# A nanobody against a DUF3892 domain: interface review

## The starting design and how it sits

The target was a DUF3892 domain-containing protein from Chloroflexota; DUF marks a domain of unknown function. The binder was a nanobody, numbered here sequentially along its chain rather than by an antibody scheme. Structures and outcomes alike were computed: each change in binding below is a prediction, not a measurement.

Target sequence: MLKPIFSRPKYDGVVEAVHYEDDGQVAWVRAYERRGPTWSDHVLLDRQTLINRLKKGRRFYAGDRNEFQASEFEVSSRIKLVKTKNGEAIVLGKDKAEKDDLGSLPVI

Starting binder sequence: QVQLQESGGGLVQAGGSLRLSCAASGSNFSDNIMGWYRQAPGKQREFVAISYRTSVVYAGSVKGRFTISRDNAKNTVYLQMNSLEPEDTAVYYCNVVQGYVGYWGQGTQVTVSA

Folding the sequences together gives this model.
């Protein structure tokens, strides 16, 4: 338990909502990003920006800000990149996919 | 709740400029995502630009040519379109997201002639 206090935080970003293109690809997400010991306000990340974050090892989870808890976020599954035939897909908690799918995240 | 009024579309020669406006009324305008989408005949609707607080995101095809801006006092979002090309011809739609609810305008036609 003390090790997490002296090491890297458990996650680096929280995605709370997604907008898809008509073809089903993620266009952008509404998220929070960790900025050192603090968190950003809401930001929008387009698909390529989110992919770049994930490729750099930043850990993003689906979730929302919790008004009543010290942690400030309730998170669920990790957002991942998986390889497809012709590229990459952004997925929620899965190890395989052929297209983007952020599951039960609110679509806005 | 939210009603959107688009304006500024029209016919323009290639290389020209247009400025689209979208005025939002009804609900409190604060803290909304506002943006522009477009749909050319026979194509899927595509994202053009969105603005939320300090974040602005553009589609790759319009970066450097289009600029989104907003006037919160007037509840209005703008799209300045410069260096227009025939491929920019489409119906342009305003989109506003308040919380988790999205609203769409009726669209305004932009036609760019060669």
């Amino acid at each position: 338990m003390l090790k997490p206090i002296f090491s890297r935080p458990k996650y680096d970003g929280v995605v709370e909502a997604v907008h898809y293109e008509d073809d089903g690809q993620v266009a952008w997400v509404r998220a929070y990003e960790r900025r050192g010991p603090t968190w950003s306000d809401h930001v929008l990340l387009d698909r390529q920006t989110l992919i770049n974050r994930l490729k750099k090892g930043r850990r993003f989870y689906a979730g929302d800000r919790n008004e009543f808890q010290a942690s400030e976020f309730e998170v669920s599954s990790r957002i991942k990149l998986v390889k497809t035939k012709n590229g990459e897909a952004i997925v929620l908690g899965k190890d395989k996919a052929e297209k983007d799918d952020l599951g039960s995240l609110p679509v806005i | 709740q939210v009603q959107l009024q688009e304006s500024g579309g029209g016919l323009v020669q290639a290389g020209g400029s247009l400025r689209l406006s979208c005025a939002a009324s009804g609900s409190n305008f604060s803290d909304n995502i506002m943006g522009w989408y477009r749909q050319a005949p026979g194509k899927q609707r595509e994202f053009v630009a969105i603005s939320y607080r300090t974040s602005v995101v553009y589609a790759g095809s319009v970066k450097g040519r289009f600029t989104i801006s907003r006037d919160n006092a007037k509840n209005t979002v703008y799209l300045q379109m410069n260096s227009l090309e025939p491929e920019d011809t489409a119906v342009y739609y305003c989109n506003v997201v308040q919380g988790y609810v999205g609203y769409w305008g009726q669209g305004t036609q932009v036609t760019v002639s060669a």

In the predicted complex, the binder lay across target strands carrying W28, R30 and L44, with the loop residues D41, H42, P106 and I108 at the edges. I33 in CDR1 and I50 in CDR2 covered W28 and L44, while F47 in the framework added to the cover on W28. Further along CDR2, Y52 lay against R30, H42 and L44 and hydrogen-bonded to H42. R53 formed a salt bridge with D41, the side chain of S55 hydrogen-bonded to the backbone of L44, and V57 rested on L44 and D46.

CDR3 covered the other side. V97 met I108, the backbone of G99 hydrogen-bonded to R30, and Y100 nestled among A17, P106 and I108. Framework residues Y37, Q44 and R45 reached H19 and the D22 region. The site therefore mixed a greasy center with charged residues around it.

## The CDR3 tip and the floor of CDR1 and CDR2

With Y100F, the binder may well bind the target just as before. Y100 sat in CDR3 against the target's A17, P106 and I108, and F100 kept all three contacts. The substitution removed only a hydroxyl, so the aromatic ring probably supplied most of what this position offered. The starting design remained the running best.

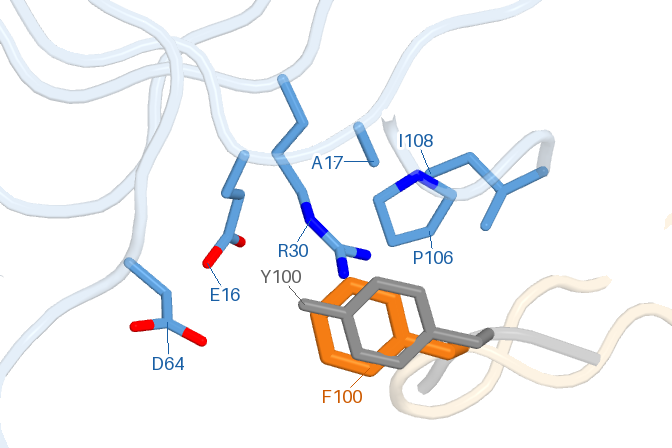
Y100F, with the old side chain in gray, the new one in orange and target residues including A17, P106 and I108 in blue. Throughout, dashed lines are the polar contacts of just the one model drawn; the text goes by what most predictions agree on, which may be fewer bonds.

Affinity of the binder for the target following S51D, with the running best as reference, was predicted to decrease. S51, in CDR2 between I50 and Y52, had only a marginal contact with the target's L44. The model gave no reliable placement for the mutant. An inference is that a negative charge was poorly suited to a spot beside a greasy leucine. The starting design was kept.

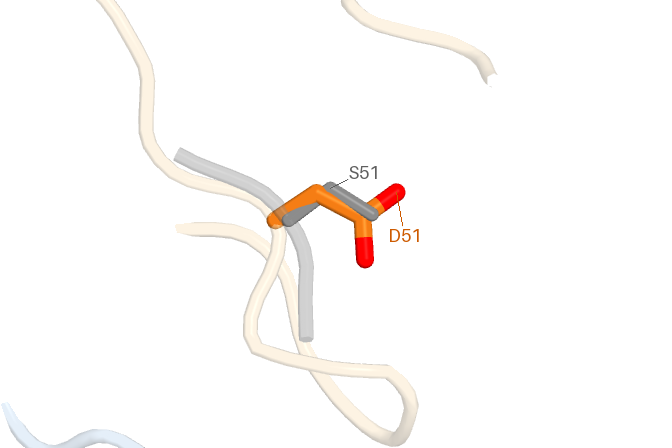
S51D laid onto the earlier design's pose, with no target residue close enough to be drawn.

Binding was evaluated for I33W, which was predicted to hurt binding. I33 belonged to CDR1 and covered the target's W28 and L44. Tryptophan is also hydrophobic, but much larger, and the complex was no longer confidently placed. The extra bulk may have been hard to fit between binder and target. The starting design carried on.

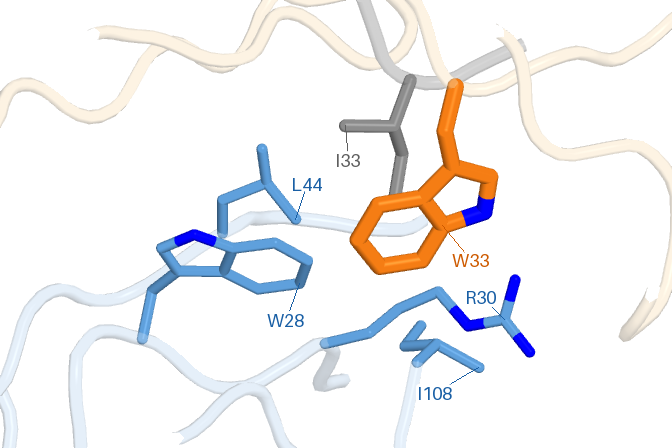
I33W, shown with target residues W28, R30, L44 and I108.

With I50Y + S55R, the binder may well bind the target less avidly. Both positions were in CDR2: I50 covered the target's W28 and L44, and S55 hydrogen-bonded through its side chain to the backbone of L44. Both replacements were larger and the modelled pose was uncertain, so crowding is a reasonable guess, but the pair cannot show which substitution did the harm. The running best was unchanged.

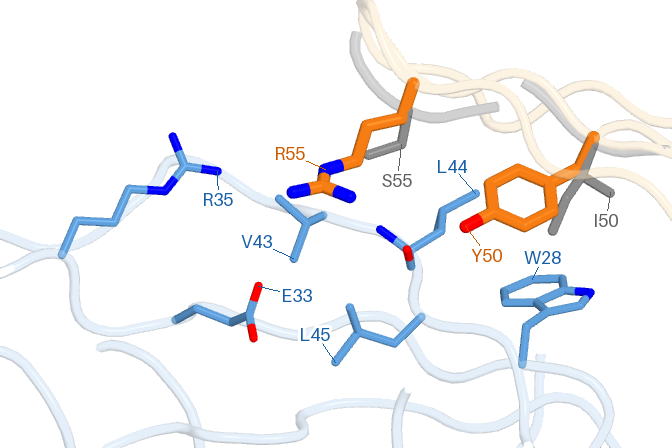
I50Y + S55R laid onto the earlier design's pose, near target residues including W28, V43 and L44.

## Charge and shape across CDR2 and CDR3

Affinity of the binder for the target following Y58R + Y100D, with the running best as reference, was predicted to decrease. Y58, in CDR2, had only grazed the target's D46, whereas Y100 filled the A17, P106 and I108 patch. Neither new side chain had a dependable position. Aspartate gave up the aromatic ring and brought a negative charge near the target's E16 and D64, a plausible source of repulsion, though R58 may have contributed. The starting design stayed in place.

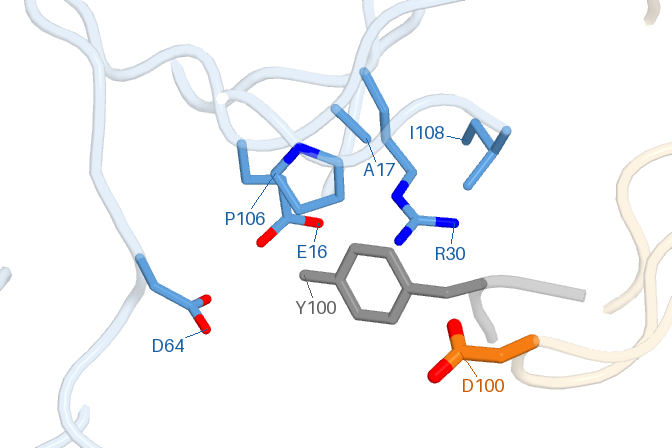
Y100D from the Y58R + Y100D mutant, with target residues including E16, A17, D64 and I108.

Binding was evaluated for Y100R, which was predicted to neither help nor hurt binding. This placed the opposite charge at the same CDR3 position. R100 kept contact with the target's P106 and I108, lost A17, and formed salt bridges with E16 and D64, but it also came close to the like-charged R30. The gains and costs may have roughly cancelled. The mutant was not carried forward.

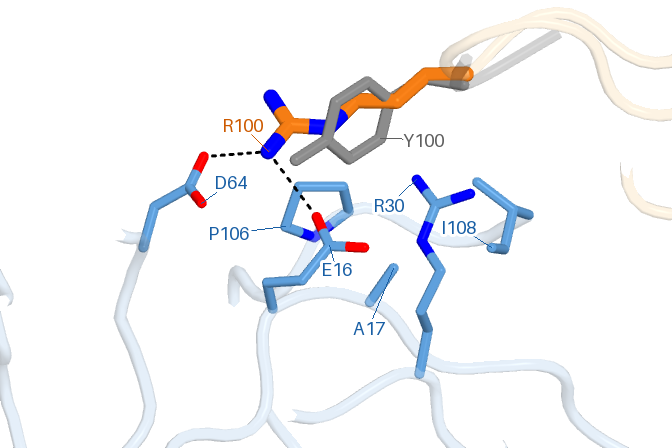
Y100R, with target residues including E16, R30, D64 and P106.

With Y52K, the binder may well bind the target less avidly. Y52, in CDR2, had spanned the target's R30, H42 and L44 and hydrogen-bonded to H42. Lysine replaced that ring with a flexible, positively charged chain, and the model could not place it with confidence. Repulsion from nearby R30 is one possible reason. The starting design was retained.

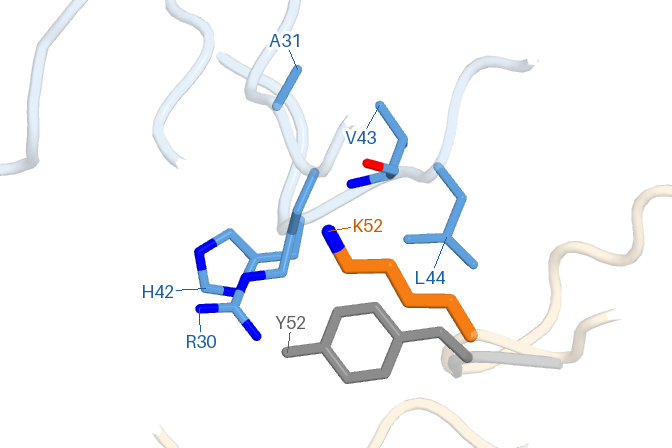
Y52K laid onto the earlier design's pose, near target residues including R30, H42 and L44.

Affinity of the binder for the target following S55F + G99A, with the running best as reference, was predicted to decrease. S55 had bonded to the backbone of the target's L44 from CDR2, while G99 in CDR3 used its own backbone to bond to R30. Phenylalanine is far larger than serine and cannot hydrogen-bond through its side chain, which may have cost that contact. With the pose unsettled and both positions altered, the blame cannot be divided. The running best did not move.

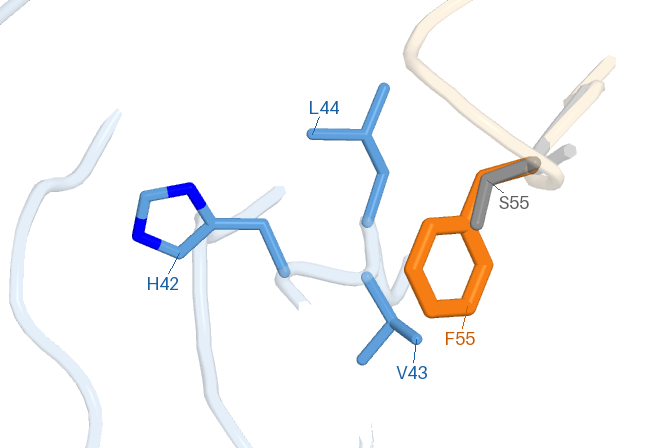
S55F from the S55F + G99A mutant, laid onto the earlier design's pose near target residues H42, V43 and L44.

Binding was evaluated for V97T + Y100W, which was predicted to neither help nor hurt binding. In CDR3, V97 had touched the target's I108 and Y100 had covered A17, P106 and I108. T97 made no lasting contact, while W100 held A17 and P106 but let go of I108. Tryptophan's large aromatic surface may have made up for the losses, though the pair does not isolate either effect. The starting design continued.

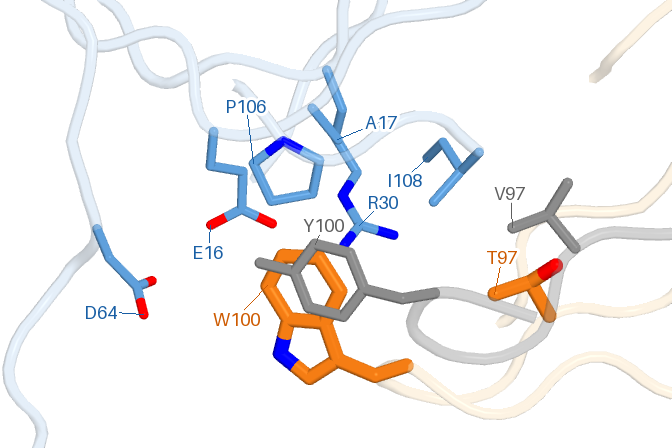
V97T + Y100W, with target residues including A17, P106 and I108.

With Y52V + Y100I, the binder may well bind the target less avidly. Y52 had met the target's R30, H42 and L44 from CDR2, and Y100 had met A17, P106 and I108 from CDR3. Both replacements were hydrophobic but not aromatic, and the model did not commit to a pose. Losing two rings at once may explain the decline, without showing which mattered more. The next mutant was again built on the starting design.

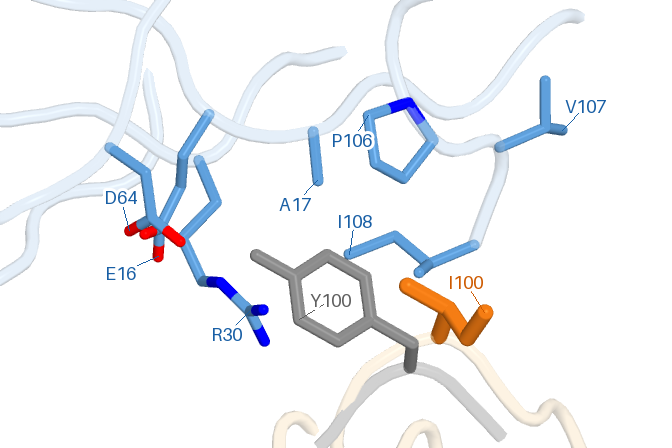
Y100I from the Y52V + Y100I mutant, laid onto the earlier design's pose near target residues including A17, P106 and I108.

## The CDR3 stem and its CDR1 neighbor

Affinity of the binder for the target following V97I + G102N, with the running best as reference, was predicted to increase greatly. Both positions were in CDR3. V97 had touched only the target's I108; the slightly larger I97 reached W28 as well. G102 had made no steady contact, and N102 just grazed I108. Elsewhere, I33 lost W28 and Y52 lost its hydrogen bond to H42. Better greasy cover from I97 is a plausible reason, but G102N was never separated from it. This double mutant became the running best.

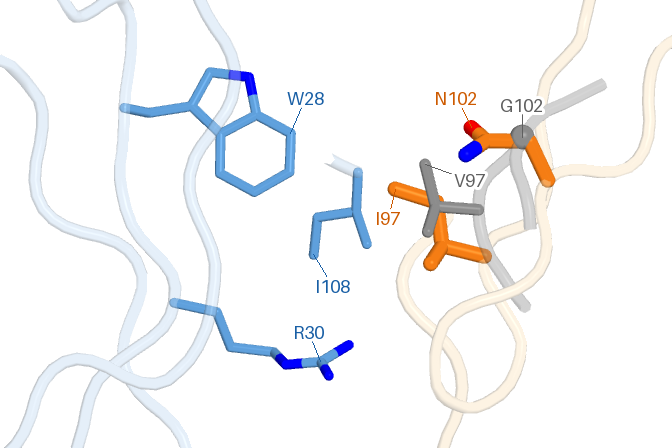
V97I + G102N, with target residues W28, R30 and I108.

Binding was evaluated for I33L, which was predicted to hurt binding badly. In the new running best, I33 in CDR1 rested on the target's R30 and L44. L33 kept both and added W28, so the listed contacts do not explain the large loss. Leucine is about as large and as greasy as isoleucine, which leaves the difference in side-chain shape as a tentative reason. The V97I + G102N design was kept.

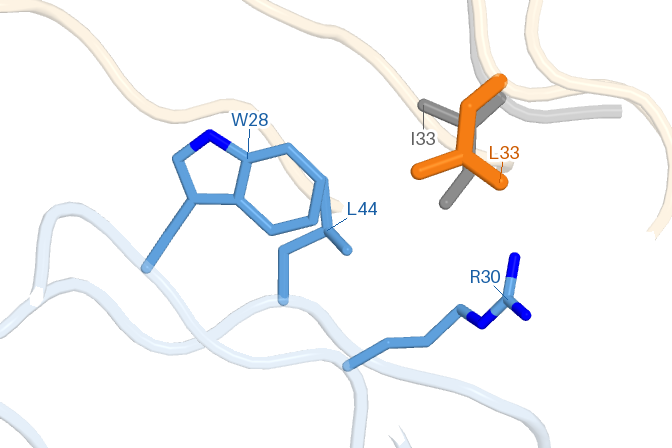
I33L, with target residues W28, R30 and L44.

## The outer run of CDR2

With S55E, the binder may well bind the target far less avidly. S55 had both touched the target's L44 and hydrogen-bonded to its backbone. E55 preserved that hydrogen bond but shifted its packing to V43, and V57 lost its contact with D46. Since the bond survived, the longer side chain may have disturbed the fit around it. The running best stayed as it was.

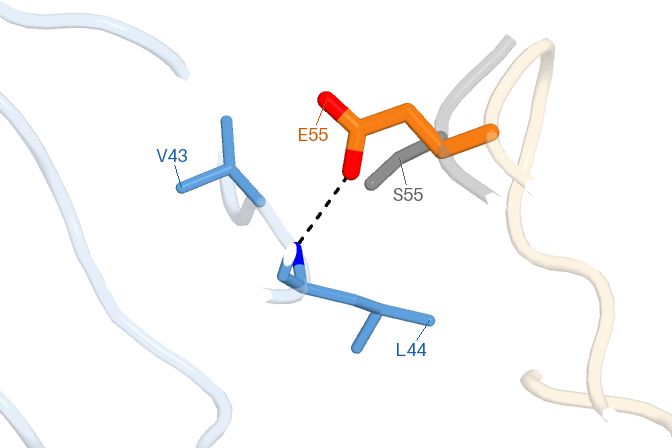
S55E, with target residues V43 and L44.

Affinity of the binder for the target following V57N, with the running best as reference, was predicted to decrease greatly. V57, near the end of CDR2, had rested on the target's L44 and D46. Asparagine is similar in size but polar, and the model lost confidence in the pose. Giving up a hydrophobic side chain against L44 is the likeliest reason. V57 was retained.

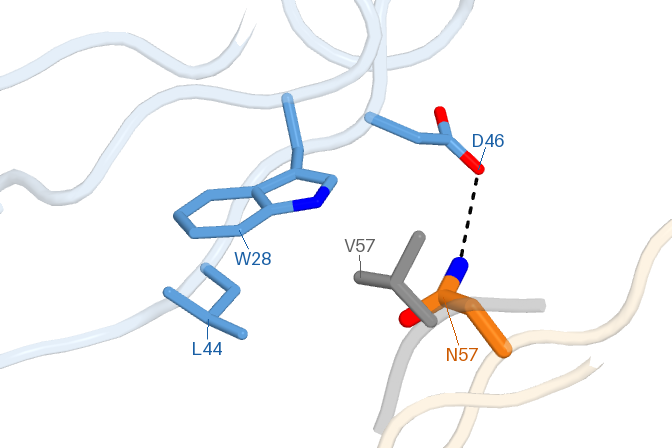
V57N, with target residues W28, L44 and D46.

Binding was evaluated for R53S + G99S, which was predicted to hurt binding badly. R53, in CDR2, had held the target's D41 in a salt bridge, and the backbone of G99, in CDR3, had bonded to R30. Neither serine made a steady contact, and I33 also came away from L44. Loss of the charge pair probably contributed, but the mutant cannot separate it from the change at G99. The running best was again unchanged.

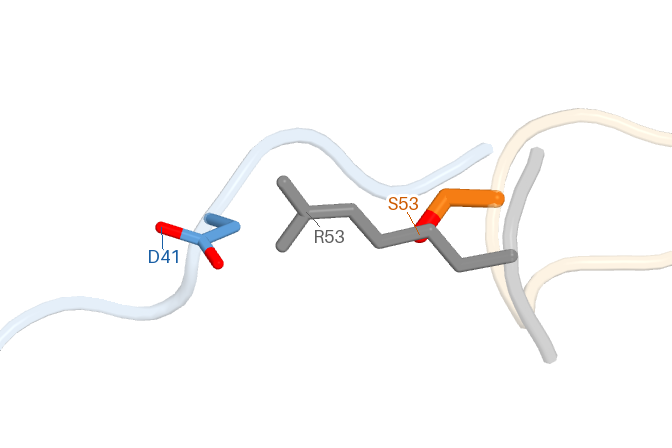
R53S from the R53S + G99S mutant, with target residue D41.

With Y52G, the binder may well bind the target more avidly. By this stage Y52 touched the target's H42 and L44 but no longer hydrogen-bonded to H42. Glycine left only a slight brush with L44, and S55 lost its packing there while keeping its hydrogen bond. Contacts fell, so they do not explain the improvement; relief from a bulky side chain is only a possibility. Y52G joined V97I + G102N in the running best.

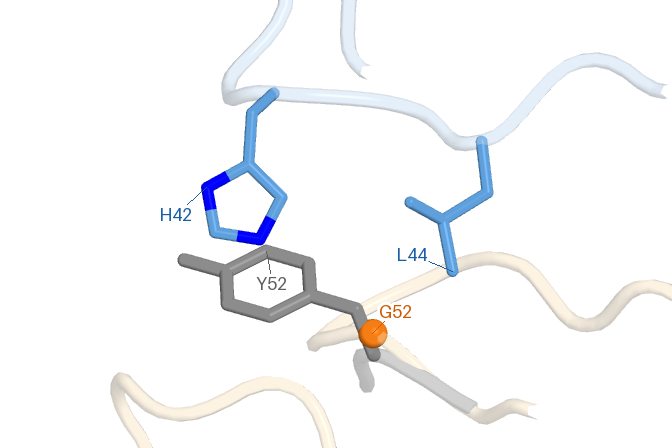
Y52G, with target residues H42 and L44.

## Small changes at S55, Y100 and D31

Affinity of the binder for the target following S55T + Y100F, with the running best as reference, was predicted to be maintained. T55 kept the side-chain hydrogen bond to the backbone of the target's L44 and touched V43 and L44. F100 kept A17, P106 and I108 but lost a hydrogen bond that Y100 now made to D64. Both substitutions were modest in size, which may be why the fit survived. Neither was carried forward.

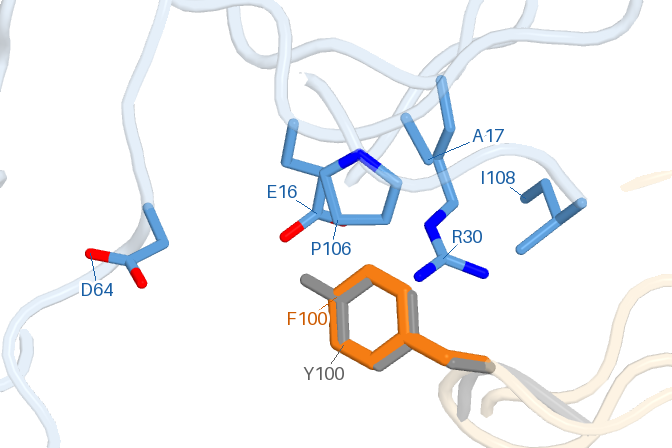
Y100F from the S55T + Y100F mutant, with target residues including A17, D64, P106 and I108.

Binding was evaluated for Y100F alone, which was predicted to neither help nor hurt binding. As in the pair, F100 kept the target's A17, P106 and I108 and lost the bond to D64. That hydrogen bond therefore seemed to add little beyond what the ring provided. Y100 stayed.

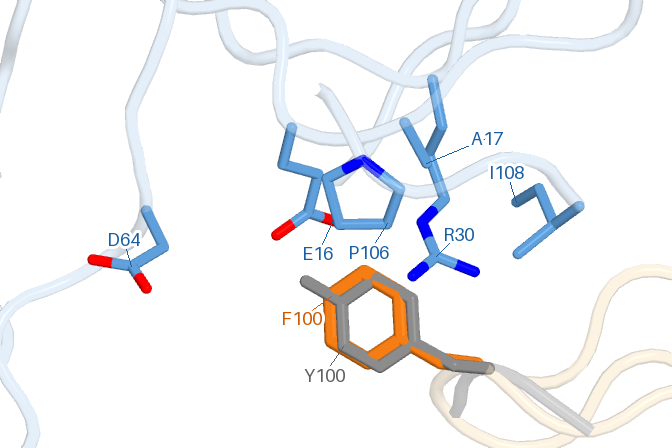
Y100F on its own, with target residues including A17, D64, P106 and I108.

With D31G, the binder may well bind the target just as before. D31, in CDR1, only skimmed the target's H42, and G31 did the same. A side chain so peripheral probably had little to contribute, charged or not. D31 was kept.

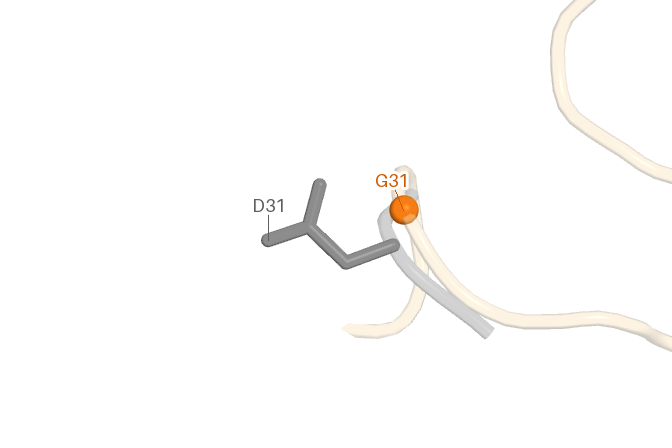
D31G, with no target residue close enough to be drawn.

## The final complex

The overall best design carried Y52G + V97I + G102N, and its predicted binding was far stronger than the starting design's. The modelled interface was confident. I97 covered the target's W28 and I108, I50 covered W28 and L44, and V57 met W28, L44 and D46. R53 paired with D41, K63 paired with D46, and Y100 kept its patch.

Final binder sequence: QVQLQESGGGLVQAGGSLRLSCAASGSNFSDNIMGWYRQAPGKQREFVAISGRTSVVYAGSVKGRFTISRDNAKNTVYLQMNSLEPEDTAVYYCNVIQGYVNYWGQGTQVTVSA

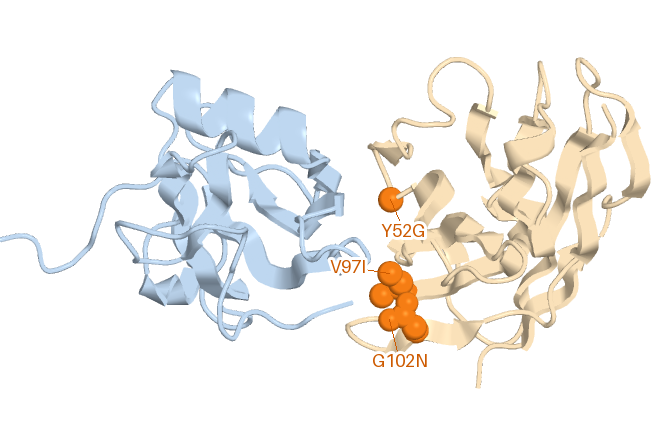
The whole final complex, with the target in pale blue, the binder in pale orange and the side chains that differ from the start as orange spheres.

## What this target wants from a binder

The predictions favor a compact, greasy center over the target's W28 and L44. Position 33 wanted isoleucine: leucine was much worse despite similar contacts, and tryptophan also lost. Position 57 wanted a hydrophobic side chain such as valine, not asparagine. I50 looked worth keeping, though it was tested only alongside S55R. At position 97, isoleucine was favored, with the reservation that its gain came together with G102N.

Around that center, small and precise side chains did better. Position 55 suited serine, and threonine appeared tolerated; glutamate was clearly unfavorable, while arginine and phenylalanine failed only in pairs. Position 52 favored glycine in the improved design, whereas lysine and valine lost in the original one, valine alongside Y100I. An acid at position 51 was best avoided.

Charge mattered at the rim. R53 facing D41 and the backbone of G99 facing R30 both looked worth preserving, although they were lost together. Position 100 accepted tyrosine, phenylalanine or arginine, and tryptophan when paired with V97T. Aspartate and isoleucine fared worse there, each with a second substitution. The predictions therefore favor an aromatic ring or a positive charge near E16 and D64, and advise against adding a negative one.